The target is an Arm DNA-binding domain-containing protein from Hyphomicrobiales.

Target sequence: MARHKLADSKIKSLTKPGVYGDGDGLYLRVQPSGSRSWVFIWRRFGTRREMGFGPYGSGSGHVSLAAARIKAEEARAIVGVGGEPYPHRSDH

Starting nanobody, numbered sequentially along the chain: QVQLVETGGGLVQAGGSLRLSCAASGSTISDYDFGWFRQAPGKEREFVATIDLDGDDIYYADSVKGRFTISRDNGKNMVYLQMHSLKPEDTAIYYCAAEDLLIYSSSRKFQYWGQGTQVTVSS

All structures and binding outcomes here are predictions from computer models of the interface, not measurements.

How does the starting nanobody, the first template, respond to L102→R in CDR3?

Prediction: It is expected to be a weaker binder, so the template stays. L102 lies against target strand residues G18 and V19 and makes a backbone hydrogen bond to target Q31. Arginine keeps only the V19 contact, and binder D31 also loses G18. This small nonpolar patch probably suits leucine better than a long, charged side chain.

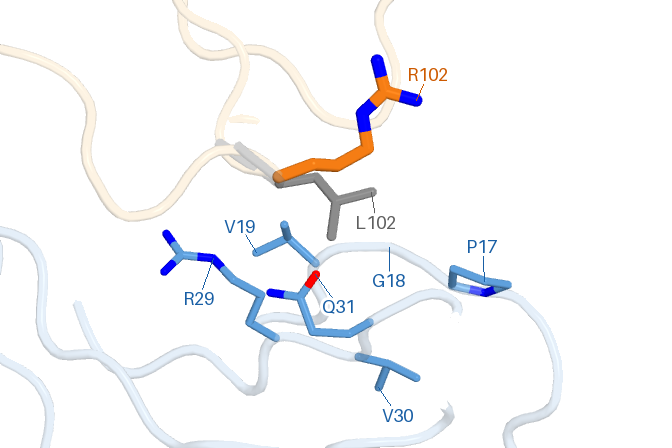
L102→R near target G18, V19 and Q31, with the old side chain gray, the new one orange and target residues blue. These views use one predicted model apiece and draw its polar contacts as dashes; the description keeps to bonds found in a majority of the models.

What happens when L102→Y is paired with Y104→H, also in CDR3?

Prediction: The pair comes out far behind. In the template, L102 covers target G18 and V19, and Y104 rests against target E50. The variant has no reliable pose, so its contacts are unknown and neither swap can be singled out.

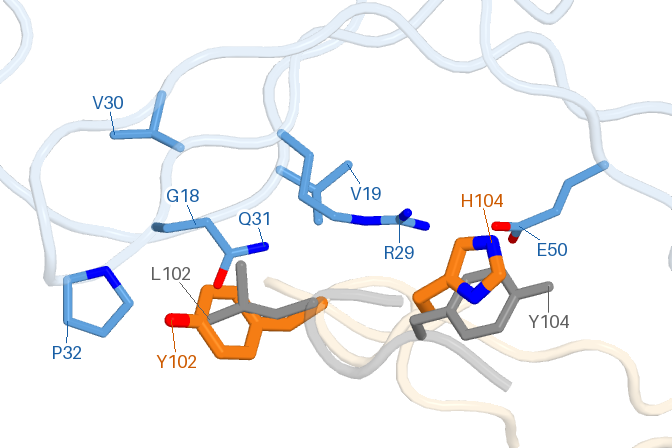
L102→Y and Y104→H near target G18, V19, Q31 and E50.

What do D56→K in CDR2 and S105→T in CDR3 do together?

Prediction: Predicted affinity falls sharply, and the model cannot place the nanobody with confidence. D56 forms a salt bridge with target K5, while S105 only grazes target R48. Lysine would replace that attraction with a like charge, a plausible cost, though the trial does not isolate it.

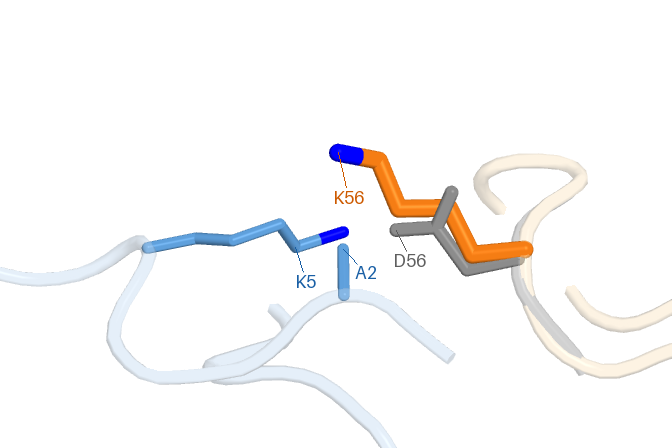
D56→K near target A2 and K5, with the variant laid onto the template's pose.

How does D31→Y in CDR1 fare?

Prediction: It comes out behind the template. Aspartate touches target G18 and V19 and hydrogen-bonds to the V19 backbone, whereas tyrosine only touches G18. Binder L101 and F110 also lose contact with target I41 and R43, respectively. The ring seems a poor substitute for a short polar group that reaches the strand's backbone.

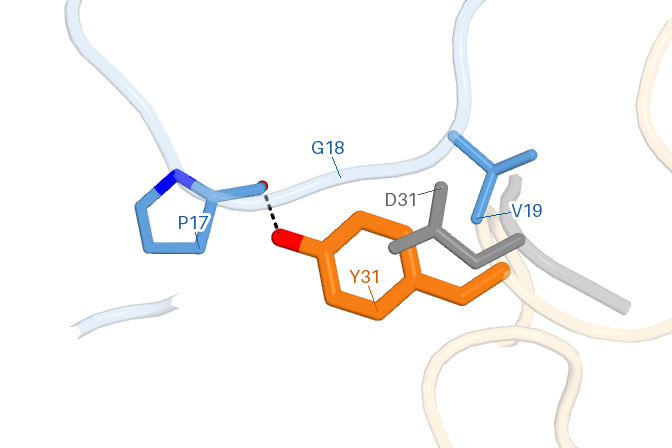
D31→Y beside target P17, G18 and V19.

What comes of combining D57→S in CDR2 with E99→K in CDR3?

Prediction: Predicted binding is greatly reduced, with no dependable pose. Serine would remove a negative charge that sits close to target D24. But E99 forms salt bridges with target R43 and R48, and lysine would face both with a positive charge. That reversal is the likelier cause, though it is not tested alone.

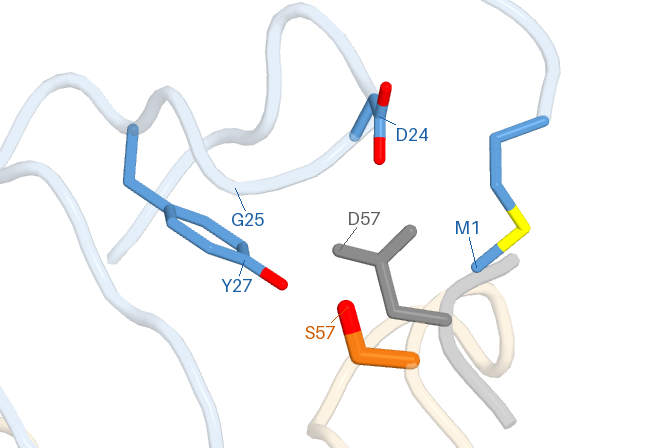
D57→S near target M1, D24, G25 and Y27.

What is the effect of D57→R by itself?

Prediction: Predicted affinity rises sharply, and this design becomes the template. D57 hydrogen-bonds to the backbone of target G25 but sits near the like charge of D24 in the same loop. Arginine forms a salt bridge with D24, lies against D24 and G25, and hydrogen-bonds to the backbones of target D24 and I41. Turning repulsion into attraction probably drives the gain. CDR3 contacts shift too: L102 gains target P17, I103 gains target P32, and Y104 leaves target E50.

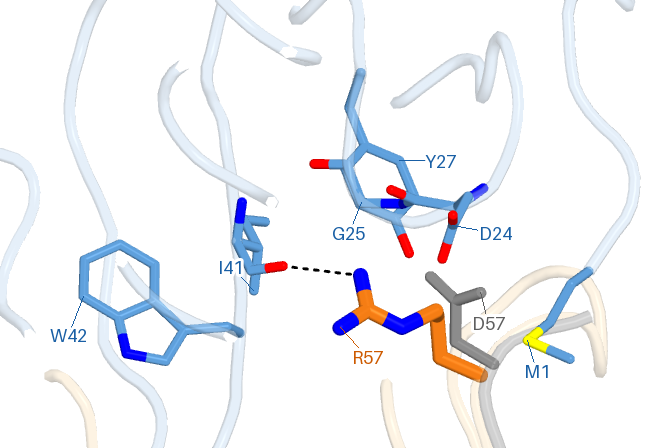
D57→R near target D24, G25 and I41.

How does this template take Y104→P?

Prediction: The variant comes out behind. Y104 has no steady target contact here, and proline only brushes target R29, Q31, R48 and E50. Its neighbors L102 and I103 lose their holds on target P17 and P32. Proline restricts the backbone, and in this version of CDR3 it may shift the loop unfavorably.

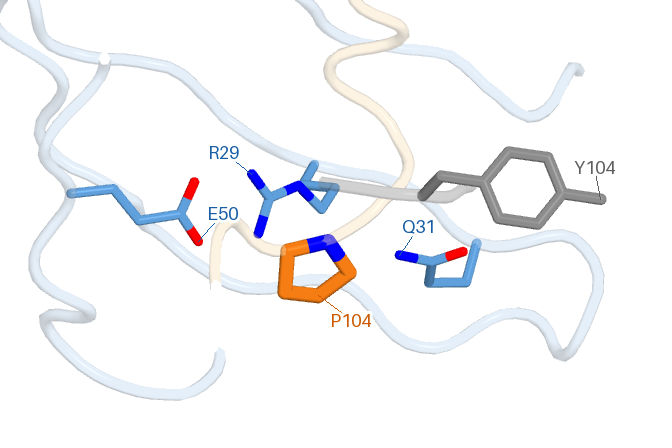
Y104→P near target R29, Q31 and E50, with the old binder laid onto the new pose.

What follows from R57→K in CDR2 with L101→Y in CDR3?

Prediction: The design is expected to be a much weaker binder, and no trustworthy pose emerges. Lysine keeps the charge that pairs with target D24 but offers fewer hydrogen-bonding options than arginine. Tyrosine adds bulk where L101 meets target R48 and makes a backbone hydrogen bond to target R29. Either swap could be responsible.

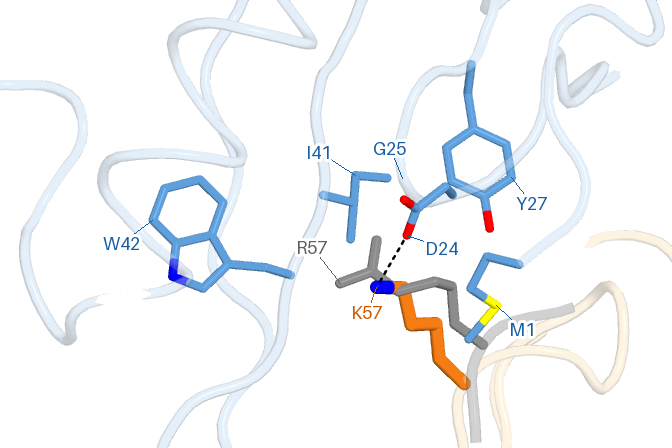
R57→K near target D24, G25 and I41.

What does T50→Q in CDR2 do?

Prediction: Predicted binding is greatly reduced. Both side chains lie against target R43, but with glutamine, binder R57 loses its salt bridge and backbone hydrogen bond to target D24. Binder R108 also ends up near the like charge of target R49. The longer side chain may nudge the nanobody out of position.

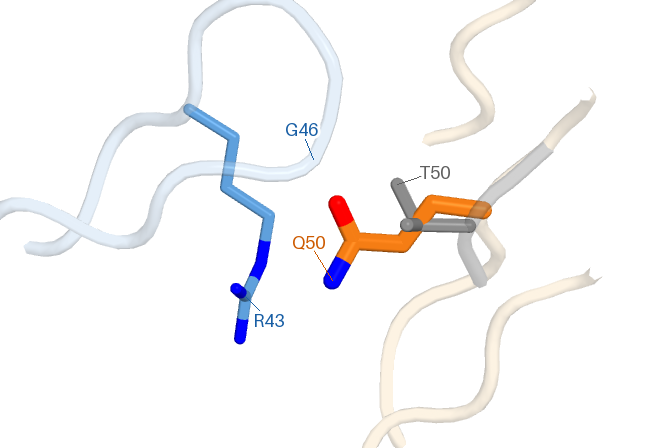
T50→Q beside target R43 and G46.

How do T50→E and L102→S fare as a pair?

Prediction: They come out far behind. E50 on the binder gains a salt bridge with target R43, but binder E99 loses its own, so the arginine merely changes partners. Serine hardly reaches the target, where leucine covers P17, G18, V19, R29 and Q31. Lost packing and added length at binder position 50 may both contribute.

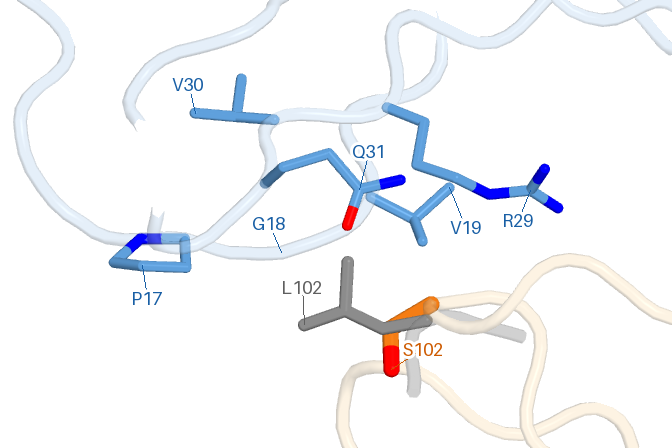
L102→S near target P17, G18, V19, R29 and Q31.

What happens with E99→M and R108→L, both in CDR3?

Prediction: Predicted affinity drops steeply, and the pose is too uncertain to read. Methionine cannot make E99's salt bridges to target R43 and R48. Leucine gives up R108's salt bridge to target E50, while also removing a like charge near R48. Leaving two target arginines without this acidic partner is a plausible, unproven cause.

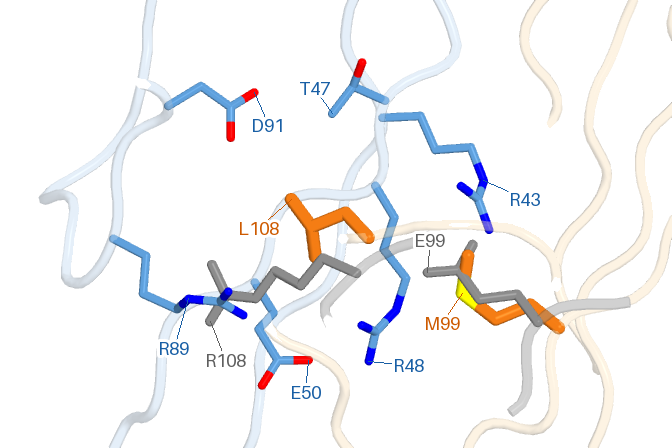
E99→M and R108→L near target R43, R48 and E50.

What about I103→Y together with R108→G in CDR3?

Prediction: Predicted binding is improved, and both swaps enter the template. Tyrosine only skims target P32, which isoleucine rests against. Glycine forfeits the salt bridge to target E50, but removes the positive charge near target R48 and forms a backbone-to-backbone hydrogen bond with that residue. Binder Y104 now settles against target R29 and R48. A closer fit along this strand may explain the gain, though neither swap is tested alone.

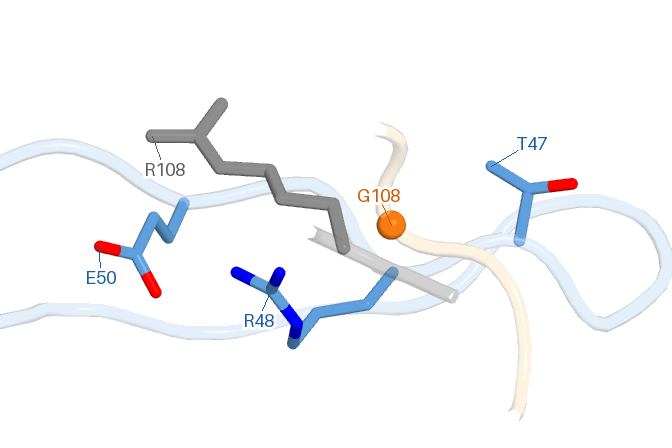
R108→G near target T47, R48 and E50.

How does the template respond to Y104→H with G108→E?

Prediction: It is expected to become a much weaker binder. Histidine loses tyrosine's contacts with target R29 and R48. Glutamate gains a salt bridge to target R49 and a hydrogen bond to the backbone of target E50, but glycine's backbone bond to R48 is gone. The new polar contacts apparently do not make up for the losses.

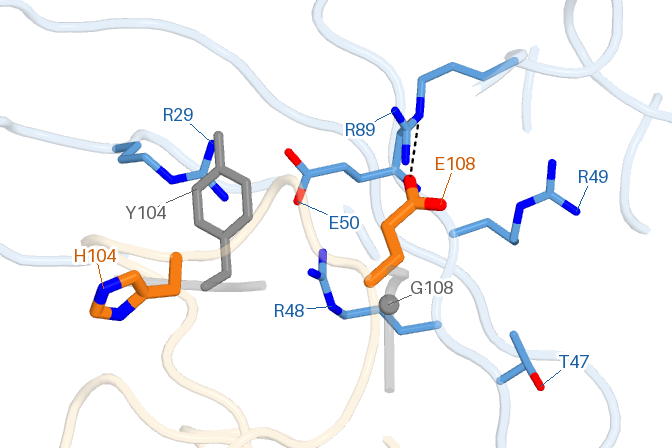
Y104→H and G108→E near target R29, R48, R49 and E50.

What do D31→L in CDR1 and L102→W in CDR3 bring?

Prediction: The pair comes out far behind, with no credible pose. Both positions meet the target strand at G18 and V19. Leucine cannot make D31's side-chain hydrogen bond to the V19 backbone, and tryptophan may be too large for the space L102 fills. Their separate effects are unknown.

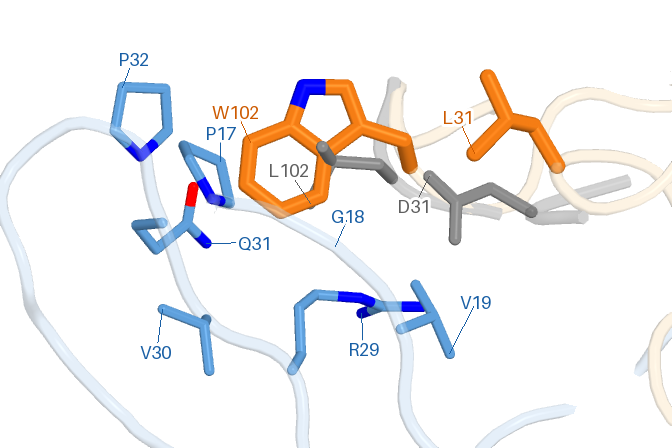
D31→L and L102→W near target P17, G18, V19 and Q31.

What is the result of R57→G in CDR2 with F110→L in CDR3?

Prediction: Predicted affinity falls a long way, and the model finds no convincing pose. Glycine removes the side chain that pairs with target D24, and leucine replaces the ring resting on target R43. The earlier gain from R57 makes its loss a likely contributor.

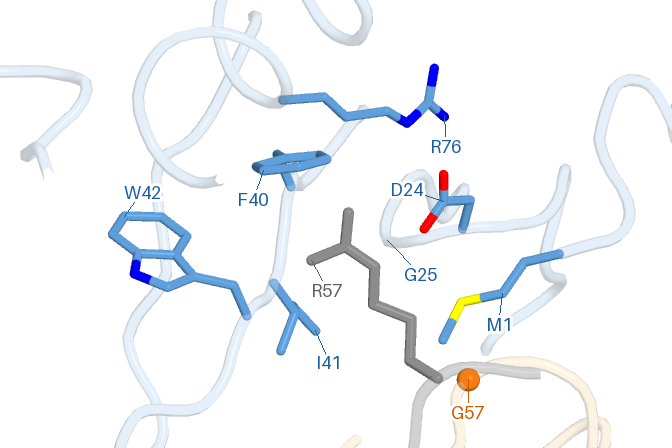
R57→G near target M1, D24, G25 and R76.

How do S30→D in CDR1 and Y104→P in CDR3 fare together?

Prediction: They come out ahead, and both are carried into the template. Neither serine nor aspartate at position 30 holds a steady target contact. Proline keeps tyrosine's contact with target R48 but not R29, so the contacts do not explain the gain. Y104→P alone came out behind on an earlier template; the difference could lie in D30 or in the altered CDR3 around it.

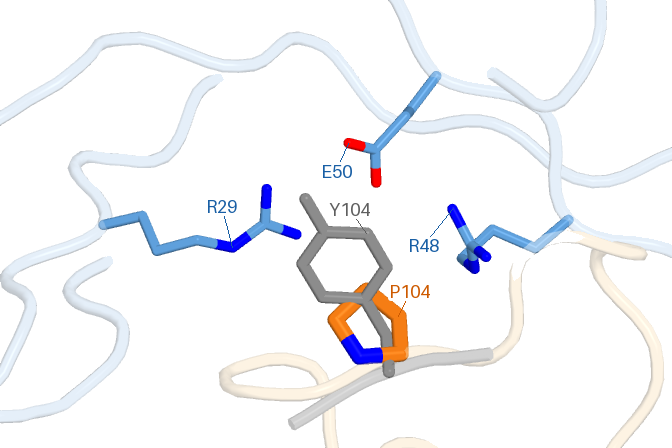
Y104→P near target R29, R48 and E50.

What does L101→S in CDR3 do?

Prediction: Predicted binding is greatly reduced. Serine keeps the backbone hydrogen bond to target R29 but loses leucine's contact with target V19. Binder E99 also lets go of target R48, which pairs with binder D33 instead. Leucine probably supplies nonpolar packing and helps hold the loop in place.

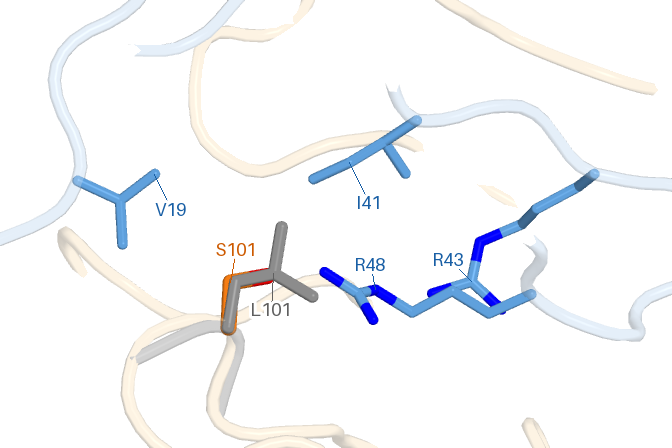
L101→S near target V19, I41, R43 and R48.

What comes of L53→Y and D54→R, neighbors in CDR2?

Prediction: The variant is expected to be a far weaker binder. Tyrosine stays against target Y27 and gains a hydrogen bond to the backbone of target G21, but loses leucine's contact with V19. Arginine turns D54's salt bridge with target K5 into a meeting of like charges. Binder D56 pairs with K5 instead and loses its hydrogen bonds to target A2 and D24. Repulsion and lost packing may both matter.

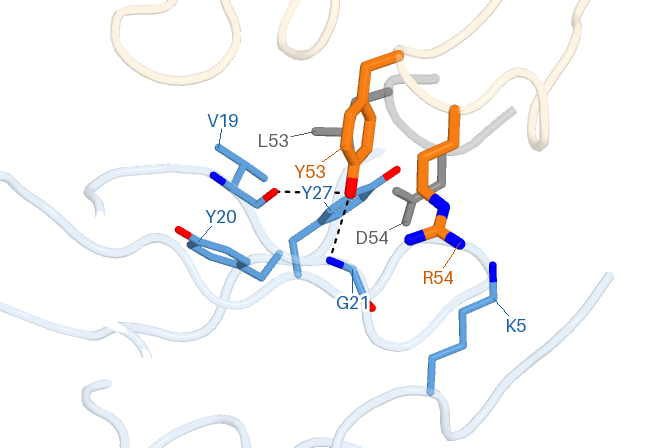
L53→Y and D54→R near target K5, V19, G21 and Y27.

How does Y59→W in CDR2 fare alongside E99→Q in CDR3?

Prediction: The pair comes out far behind, and the template stays. Tryptophan lies against target R43 as tyrosine does. Glutamine, similar to glutamate in size but neutral, loses both salt bridges, to target R43 and R48. The missing charge is the likelier cause, although tryptophan may contribute.

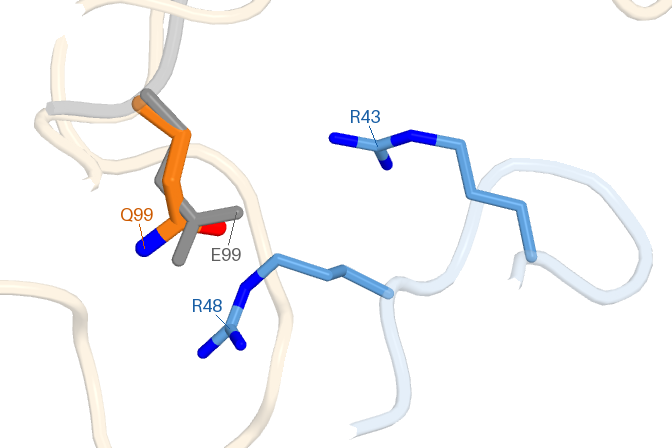
E99→Q beside target R43 and R48.

The best design overall carries S30→D, D57→R, I103→Y, Y104→P and R108→G. It has a confidently modelled interface and is expected to be a much stronger binder than the starting nanobody.

Final sequence: QVQLVETGGGLVQAGGSLRLSCAASGSTIDDYDFGWFRQAPGKEREFVATIDLDGDRIYYADSVKGRFTISRDNGKNMVYLQMHSLKPEDTAIYYCAAEDLLYPSSSGKFQYWGQGTQVTVSS

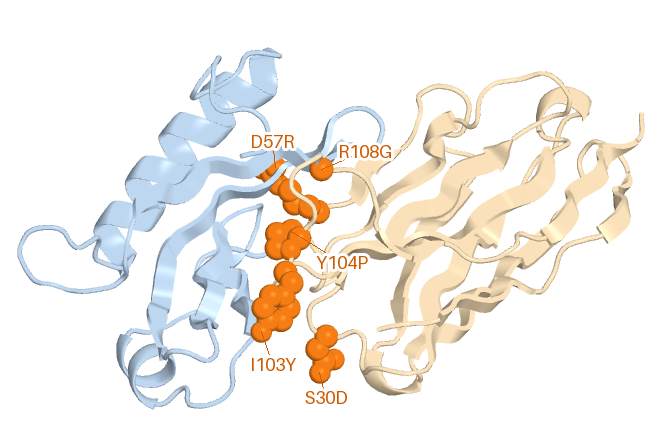
The final complex, with the target pale blue, the binder pale orange and side chains that differ from the start shown as orange spheres.

What does this target want from a binder?

The predictions favor matched charges: arginine at binder position 57 for target D24, the clearest single gain, and acids at 33 for target R43, 54 for target K5, and 99 for target R43 and R48. Every design lacking E99 falls far behind in the prediction, though each carries a second swap.

Around target V19, they favor leucines at binder positions 53, 101 and 102, and aspartate at 31 to reach the backbone. Against target R43, the best design keeps a compact T50 and the rings of Y59 and F110. Along target R48, it uses P104 and backbone hydrogen bonds from S105 and G108, though proline's value depends on the rest of the design.

The predictions disfavor positive charges facing target K5, R43 or R48, longer side chains at binder position 50, and bulky or polar replacements for the leucines. They also suggest that a new salt bridge is worth little if established contacts are lost along with it.